# Reshaping a nanobody against a winged helix-turn-helix regulator

The surface this nanobody covers is mostly helical, with an adjoining loop, and mixes hydrophobic side chains with polar and charged ones. It belongs to a bacterial winged helix-turn-helix transcriptional regulator. All structures and outcomes here come from a structure prediction model, and real binding may differ.

Target sequence: MKTRENNTPALTREALESAAHCLRTLAHPIRLQIVALLLSDELTVGDLASACQVTPAAASTHLGLMKDRGILRAERRGREVYYLVDETAVSGIIDCLRNRFGQK

Starting nanobody: QVQLQESGGGLVQAGGSLRLSCAASGSIFSILTMGWYRQAPGKQRELVAHSFLGGTRKYADSVKGRFTISRDNAKNTVYLQMNSLKPEDTAVYYCNARVLVGLGGFEDYWGQGTQVTVSS

Computed backbone of the complex, before any changes:
Amino acid sequence: MKTRENNTPALTREALESAAHCLRTLAHPIRLQIVALLLSDELTVGDLASACQVTPAAASTHLGLMKDRGILRAERRGREVYYLVDETAVSGIIDCLRNRFGQK
Amino acid sequence: QVQLQESGGGLVQAGGSLRLSCAASGSIFSILTMGWYRQAPGKQRELVAHSFLGGTRKYADSVKGRFTISRDNAKNTVYLQMNSLKPEDTAVYYCNARVLVGLGGFEDYWGQGTQVTVSS
């Protein structure tokens, strides 16, 4: 029986299911823009709503969804809530999308 | 395109005050932030302050408590109130507008710059 010798990580079924869940959660134009902005800056719900040209309520709904699914975490700072990217894969996903579809 | 027009620079004694103004025109509906950078001779351009459309303001540590940025979104104008000026604040001050492009990226537009000189 051969022992695995290469440096390429194998993807288990569990890992594939987790990756798919992350991608499904990110599969929305507004959520992609939110995470891309949060990788560069610490922004309030109001800042994100303005940048994405949506209402604060809509921005909050997207943020809550991504928090509930482990993409983001929330931090209270005074009277404001800040969201931070908590999923380590997000920066790589966003970089890939920028290279294929975007402008810097 | 975004065009930026600065005003308000000049010569002032240490401890004095100046107020800079910058008005944006052109494709202004896409502007994400407006703010101020400065560049002293032989140094790299550095952020002084910027203001997001949603109201968040950020300052360089060296100017906190002395400089105040404000933004009039109806006039697409940003102001920098500079108090307790020091000789090390001497620089060309550039208005900046950042436009959101693509996925979390941005493009910067710059004014021509206005000289601020603080004498001891």
């Amino acid at each position: 029986m051969k022992t695995r010798e290469n440096n390429t990580p194998a993807l288990t079924r569990e890992a594939l299911e987790s990756a798919a869940h992350c991608l499904r959660t990110l599969a929305h134009p507004i959520r992609l823009q939110i995470v891309a902005l949060l990788l560069s800056d610490e922004l309030t719900v109001g800042d994100l709503a303005s940048a994405c040209q949506v209402t604060p309520a809509a921005a909050s709904t997207h943020l809550g969804l991504m928090k509930d699914r482990g993409i983001l975490r929330a931090e209270r700072r005074g009277r404001e809530v800040y969201y931070l990217v908590d999923e380590t894969a997000v920066s790589g996903i966003i970089d890939c999308l920028r290279n294929r579809f975007g402008q810097k | 395109q975004v065009q930026l027009q600065e005003s308000g620079g000049g010569l002032v004694q240490a401890g004095g005050s100046l107020r800079l103004s910058c008005a944006a025109s052109g494709s202004i509906f896409s502007i994400l932030t407006m703010g101020w950078y400065r560049q002293a001779p032989g140094k790299q351009r550095e952020l002084v302050a910027h203001s997001f459309l949603g109201g968040t303001r950020k300052y360089a540590d060296s100017v906190k408590g002395r400089f105040t940025i404000s933004r009039d979104n109806a006039k697409n104008t940003v102001y920098l109130q500079m108090n307790s000026l020091k000789p090390e604040d001497t620089a060309v001050y550039y208005c900046n507008a950042r436009v959101l492009v693509g996925l979390g990226g941005f493009e910067d537009y710059w004014g021509q710059g206005t000289q601020v000189t603080v004498s001891s």

Numbering runs sequentially along each chain, with no antibody scheme applied. At the start, the binder's CDR3 reaches the target's Gln33 and a hydrophobic patch around Ile94, CDR2 faces the stretch from Asp41 to Ser50, and CDR1 meets Ala51. Every edit is to the binder, and each candidate is built on the running best and compared with it.

## 1. Gly55Thr, Val101Thr and Leu103Phe

With Gly55Thr in CDR2 and Val101Thr and Leu103Phe in CDR3, predicted binding is weaker. The binder's Leu103 nestles among the target's Leu32, Ala36, Ile94, Leu97 and Arg98, while Gly55 only grazes the target and Val101 has no steady contact. A rigid ring may fit that patch poorly, but the candidate cannot be placed reliably and the edits cannot be separated.

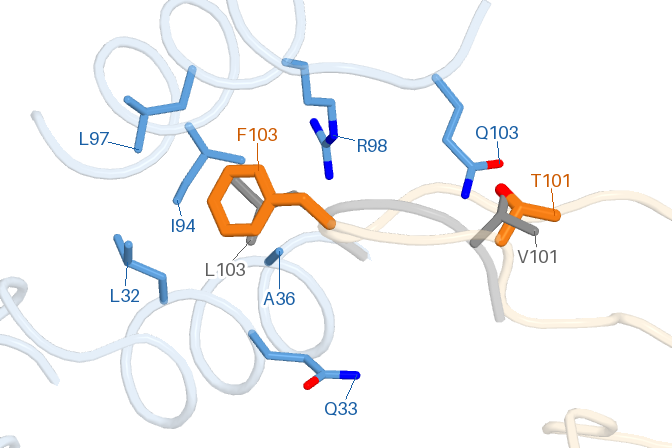
Leu103Phe and Val101Thr near the target's Leu32, Ile94, Leu97 and Arg98, with old side chains gray, new ones orange and target residues blue. Only one of the repeated predictions is pictured each time, with dashes for its possible hydrogen bonds; the description keeps to bonds found in a majority of the models.

## 2. Leu100Val and Gly104Arg

Predicted affinity falls sharply with Leu100Val and Gly104Arg, both in CDR3. The binder's Leu100 rests against the target's Gln33 and Ala51, and its Gly104 backbone hydrogen-bonds to Gln33. Valine has less reach, and arginine adds bulk and positive charge near the target's Arg98. Either could account for the uncertain placement.

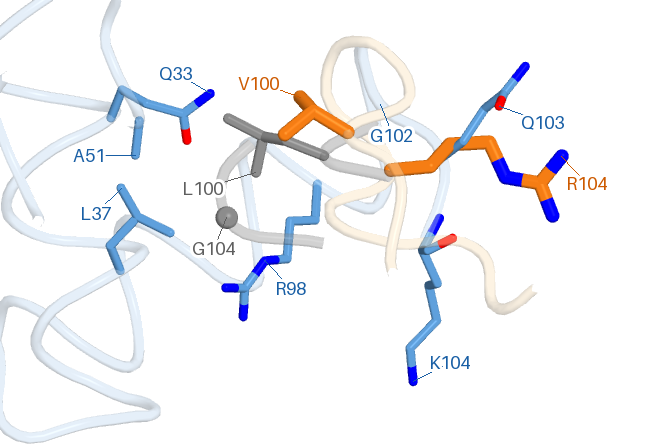
Gly104Arg and Leu100Val laid onto the earlier design's pose, with the target's Gln33, Leu37, Ala51 and Arg98.

## 3. Gly104Ala

On its own, Gly104Ala underperforms in silico. It adds just a methyl group where the binder's backbone bonds to the target's Gln33, yet the complex is no longer well defined. The loop probably needs the close approach or unusual backbone angles that glycine allows, which would also disfavor arginine here.

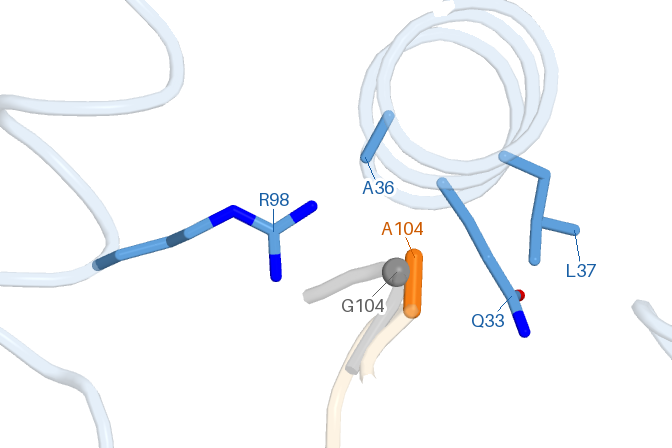
Gly104Ala beside the target's Gln33, Ala36, Leu37 and Arg98.

## 4. Leu53Phe and Leu103Arg

Together, Leu53Phe and Leu103Arg are predicted to weaken binding greatly. The binder's Leu53, in CDR2, lies against the target's Ser50, and Leu103 occupies the hydrophobic patch. No dependable complex emerges. Burying a positive charge beside the target's Arg98 looks costly, although the ring at 53 may contribute.

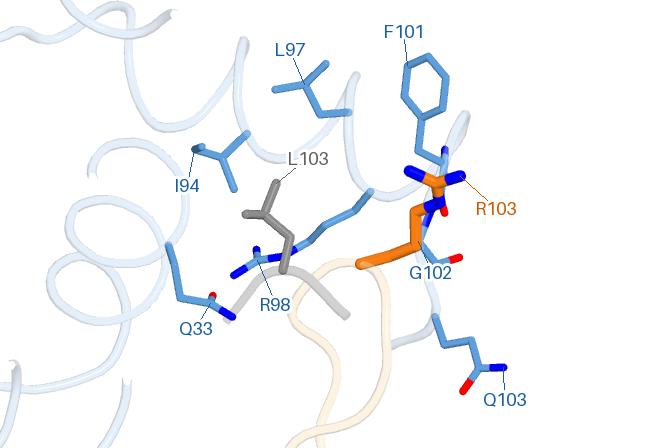
Leu103Arg laid onto the earlier design's pose, near the target's Gln33, Ile94, Leu97 and Arg98.

## 5. Ser30Ile and Leu53Ile

The pair Ser30Ile and Leu53Ile outperforms the starting design in silico and becomes the running best. In CDR1, Ile30 reaches the target's Gln53, where serine had no steady partner. Ile53 keeps the contact with the target's Ser50 and adds Ala51, so both edits plausibly extend the packing.

Elsewhere, backbone hydrogen bonds form from the binder's Gly54 to the target's Asp47 and from its Gly104 to the target's Arg98. The binder's Leu32 loosens from Ala51, and its Lys58 loses a salt bridge to Asp41.

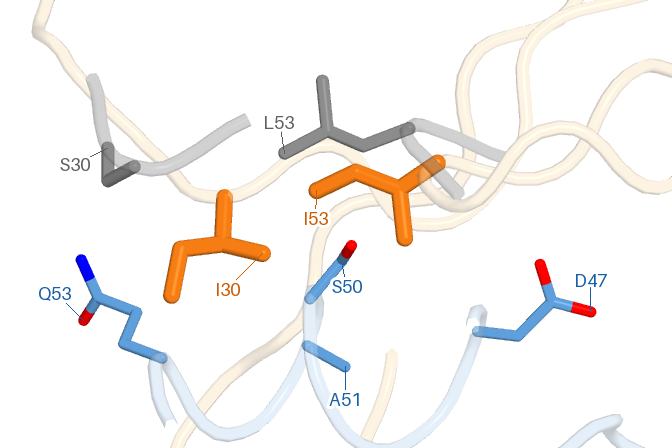
Leu53Ile and Ser30Ile with the target's Asp47, Ser50, Ala51 and Gln53.

## 6. Ile53Tyr and Leu100Ala

Combining Ile53Tyr with Leu100Ala ranks far worse. Tyrosine puts a large ring where isoleucine meets the target's Ser50 and Ala51, and alanine shortens a leucine that now only brushes the target's Gln33, Leu37 and Ala51. The binder's position becomes uncertain. Both aromatics tried at 53 may be too bulky, but neither is tested alone.

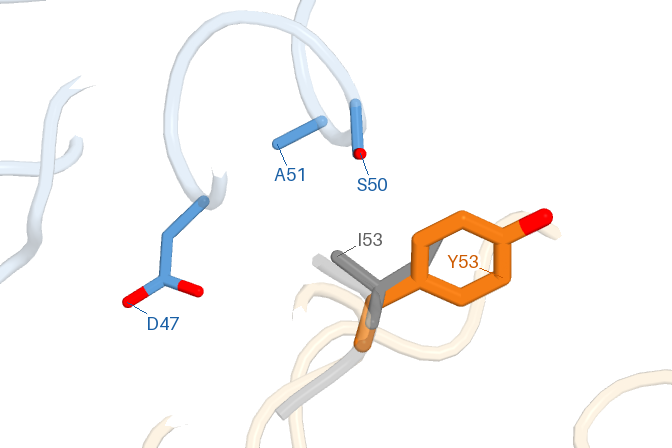
Ile53Tyr next to the target's Asp47, Ser50 and Ala51.

## 7. Leu32Phe, Gly55Ile and Gly102Ala

Predicted binding is much weaker with Leu32Phe, Gly55Ile and Gly102Ala, one edit in each CDR. The binder's Leu32 skims the target's Asp41 and Ala51, Gly55 skims Asp47, and the Gly102 backbone hydrogen-bonds to Gln33. Replacing both glycines could strain their loops, though no trustworthy arrangement is available to show it.

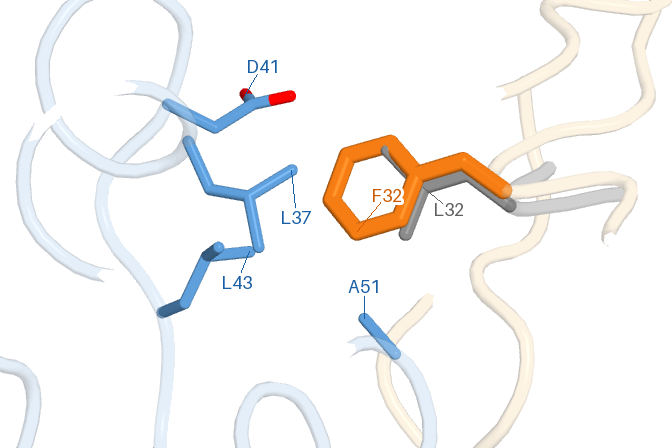
Leu32Phe among the target's Leu37, Asp41, Leu43 and Ala51.

## 8. Gly54Asn, Leu100Ser and Gly105Glu

The edits Gly54Asn, Leu100Ser and Gly105Glu bring a steep fall in predicted affinity. The binder's Gly54 bonds through its backbone to the target's Asp47, while Leu100 and Gly105 make only glancing contact, the latter with the target's Arg98. Asparagine may crowd CDR2, and serine gives up hydrophobic bulk, but with the complex unresolved the cause stays open.

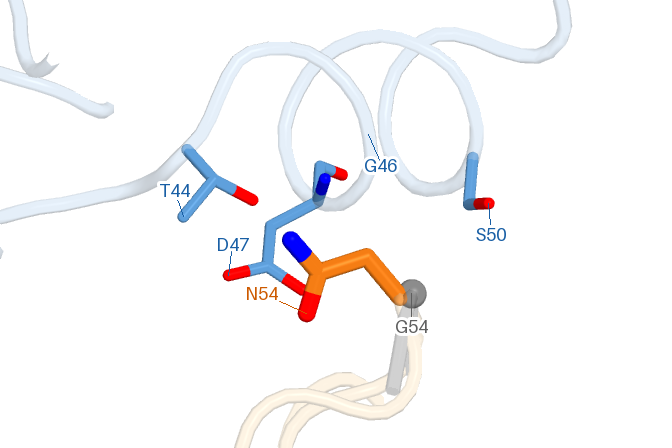
Gly54Asn laid onto the earlier design's pose, beside the target's Thr44, Gly46, Asp47 and Ser50.

## 9. Leu32Phe and Phe52Leu

Leu32Phe with Phe52Leu is predicted to strengthen binding, and both edits are carried forward. The binder's Phe32 now sits against the target's Leu37, Leu43 and Ala51, a hydrophobic surface that leucine scarcely used. In CDR2, Leu52 keeps the old ring's contact with Asp47 but gives up Leu43, and the Gly55 backbone gains a hydrogen bond to Asp47.

The smaller residue at 52 may make room for the larger one at 32. Phe32 also appears in candidate 7, so its value seems to depend on the accompanying edits.

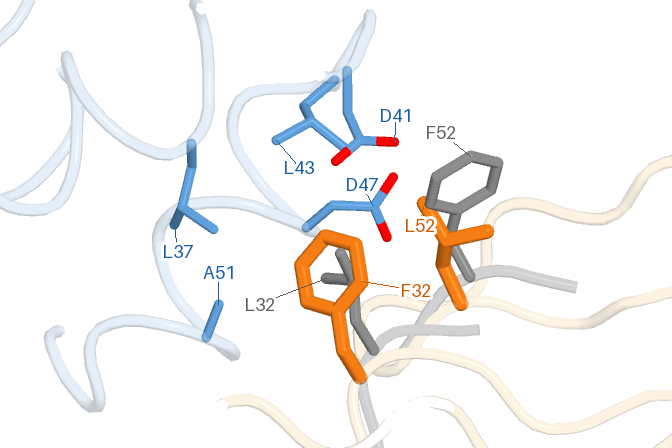
Leu32Phe and Phe52Leu facing the target's Leu37, Asp41, Leu43, Asp47 and Ala51.

## 10. Phe106Trp

The single CDR3 edit Phe106Trp ranks far worse. Tryptophan leans on the target's Leu37 just as phenylalanine does, but a salt bridge between the binder's own Arg98 and the target's Asp41 disappears. The larger ring may disturb its neighbors, although these contacts hardly explain so large a drop.

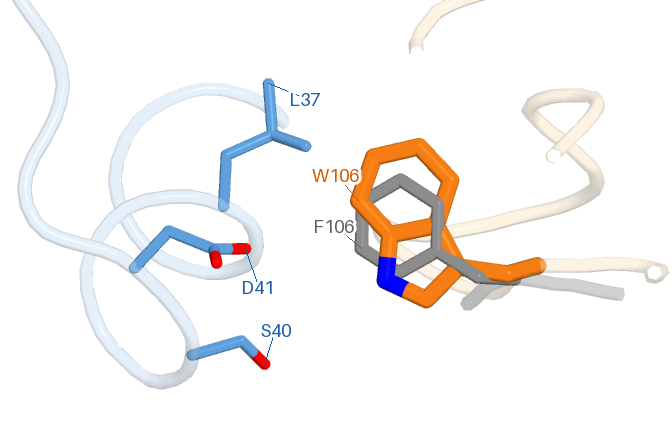
Phe106Trp near the target's Leu37, Ser40 and Asp41.

## 11. Leu52Phe, Gly102Pro and Gly105Tyr

A candidate carrying Leu52Phe, Gly102Pro and Gly105Tyr underperforms badly in silico, with no clear docking geometry. The ring returns to 52, by the target's Asp47, where it may now compete with the binder's Phe32. Proline restricts the backbone and removes its amide hydrogen where Gly102 bonds to the target's Gln33. Tyrosine adds bulk near the target's Arg98, and any of these changes could matter.

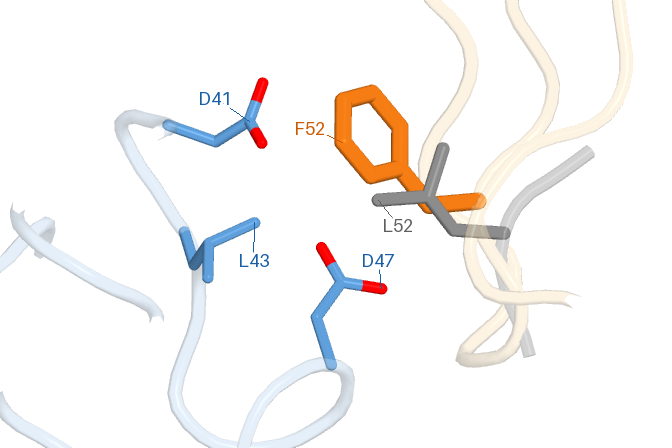
Leu52Phe with the target's Asp41, Leu43 and Asp47.

## 12. Leu52Arg and Leu100Arg

Predicted affinity drops heavily with Leu52Arg and Leu100Arg. Arginine might seem a natural partner for the target's Asp47, which the binder's Leu52 touches, but no reliable complex forms. Both edits bring long, charged side chains near hydrophobic target surface, including Leu37 and Ala51 beside position 100, and burying them is probably unfavorable.

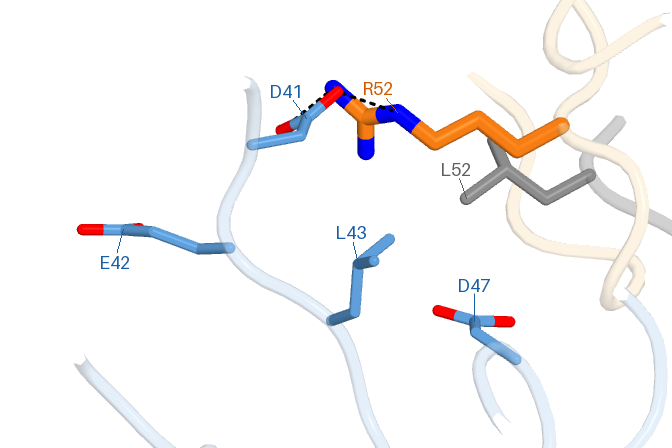
Leu52Arg near the target's Asp41, Glu42, Leu43 and Asp47.

## 13. Gly102Ser

With Gly102Ser alone, predicted binding is weaker. The backbone hydrogen bond to the target's Gln33 gives way to a faint contact. Even a small side chain seems to shift this CDR3 turn, which fits the results for the candidates carrying alanine or proline here.

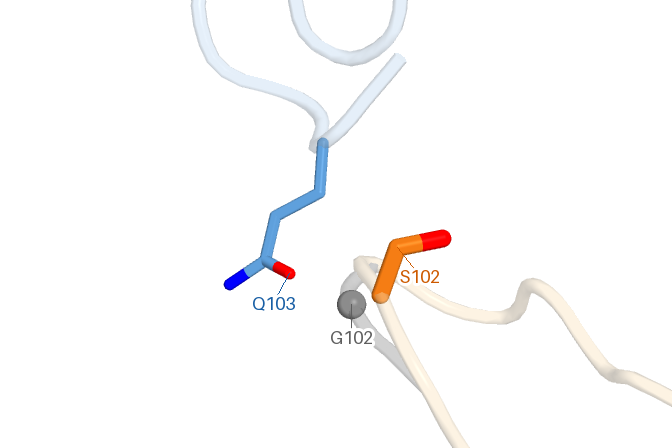
Gly102Ser shown with the target's Gln103.

## 14. Phe29Ser, Val101Thr and Gly105Glu

Predicted affinity rises with Phe29Ser, Val101Thr and Gly105Glu, and all three enter the running best. The binder's Glu105 lies along the target's Arg98 and forms a salt bridge with it, where glycine hardly made contact. Positions 29, in CDR1, and 101 have no steady target contact before or after.

The charge pair is the likeliest explanation, though it is not isolated. Thr101 and Glu105 appear in candidates 1 and 8 respectively, which suggests that other edits drive those losses.

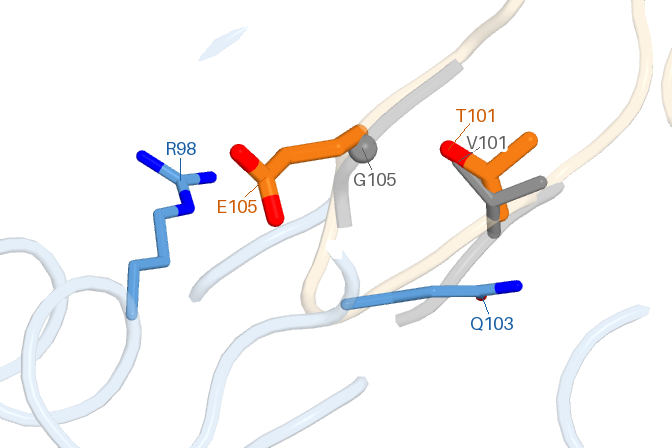
Gly105Glu and Val101Thr with the target's Arg98 and Gln103.

## 15. Gly102Thr and Leu103Asn

Gly102Thr paired with Leu103Asn is predicted to weaken binding severely, and the binder has no settled placement. Threonine puts a branched side chain into the turn that bonds to the target's Gln33. Asparagine is close to leucine in size but polar, so it is probably a poor match for the target's Leu32, Ala36, Ile94 and Leu97.

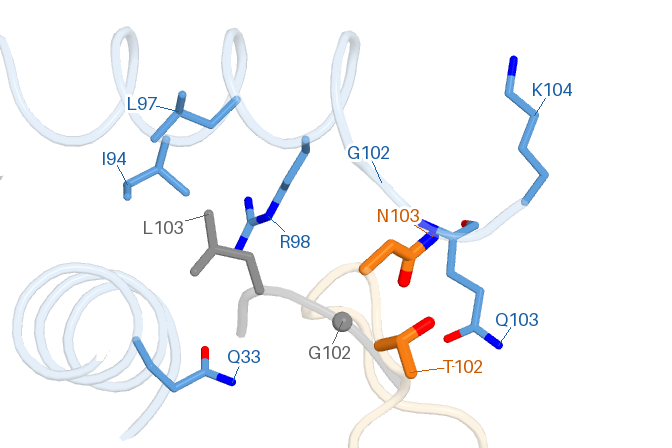
Leu103Asn and Gly102Thr laid onto the earlier design's pose, near the target's Gln33, Ile94, Leu97 and Arg98.

## 16. Lys58Arg

The CDR2 edit Lys58Arg ranks better and is kept. Lysine has no steady partner at this stage, whereas arginine forms a salt bridge with the target's Asp41 and a hydrogen bond to the backbone of Glu42. Its longer reach and broad guanidinium group probably let it serve both. The gain comes even though the binder's Phe32 leaves the target's Leu37 and the binder's Arg98 loses its bridge to Asp41.

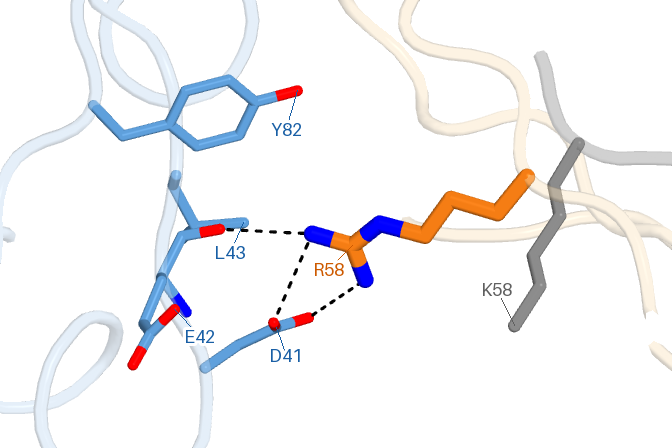
Lys58Arg with the target's Asp41, Glu42, Leu43 and Tyr82.

## 17. Ile30Asn, Leu52Asn and Glu105Asp

With Ile30Asn, Leu52Asn and Glu105Asp, predicted binding is far weaker. The asparagines replace hydrophobic side chains resting on the target's Gln53 and Asp47. Aspartate keeps the charge but shortens Glu105, which by now lies against the target's Arg98 without a steady salt bridge. Lost packing is a plausible cause, but the complex is too uncertain to apportion it.

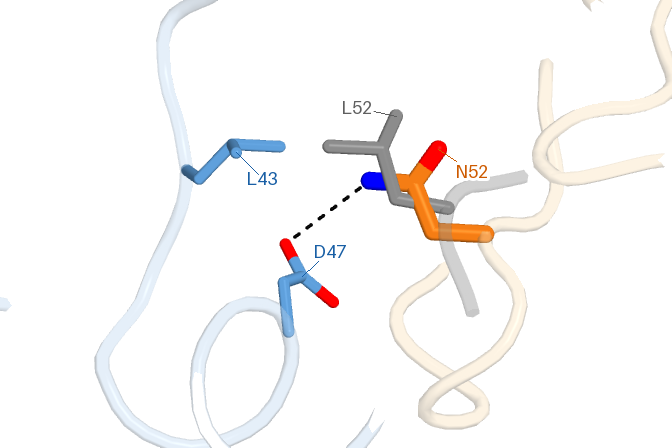
Leu52Asn beside the target's Leu43 and Asp47.

## What this target wants from a binder

The best design overall is candidate 16, which ranks far better than the start and has a confidently predicted interface. It carries Phe29Ser, Ser30Ile, Leu32Phe, Phe52Leu, Leu53Ile, Lys58Arg, Val101Thr and Gly105Glu.

Final nanobody: QVQLQESGGGLVQAGGSLRLSCAASGSISIIFTMGWYRQAPGKQRELVAHSLIGGTRRYADSVKGRFTISRDNAKNTVYLQMNSLKPEDTAVYYCNARVLTGLGEFEDYWGQGTQVTVSS

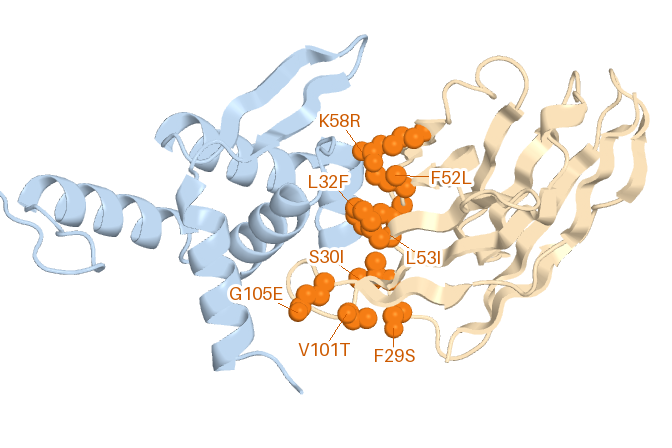
The whole final complex, with the target pale blue, the binder pale orange and side chains that differ from the start as orange spheres.

In CDR3, the predictions favor leucine at 103 for the target's hydrophobic patch, flanked by glycines at 102 and 104 whose backbones bond to the target's Gln33. They prefer phenylalanine to tryptophan at 106, over the target's Leu37, and glutamate at 105 appears to suit the target's Arg98.

In CDR1 and CDR2, they favor hydrophobic side chains of matched size: Ile30 against the target's Gln53, Phe32 against Leu43 and Ala51, Leu52 against Asp47, and Ile53 against Ser50 and Ala51. The binder's Gly54, Gly55 and Thr56 hydrogen-bond to the target's Asp47, and arginine at 58 engages the target's Asp41 and Glu42.

The clearest things to avoid, each tested alone, are side chains at 102 or 104 and a larger ring at 106. On weaker evidence from combined edits, the predictions also disfavor replacing Gly54, Gly55, Leu100 or Leu103, putting aromatics at 53, and making 52 polar or charged.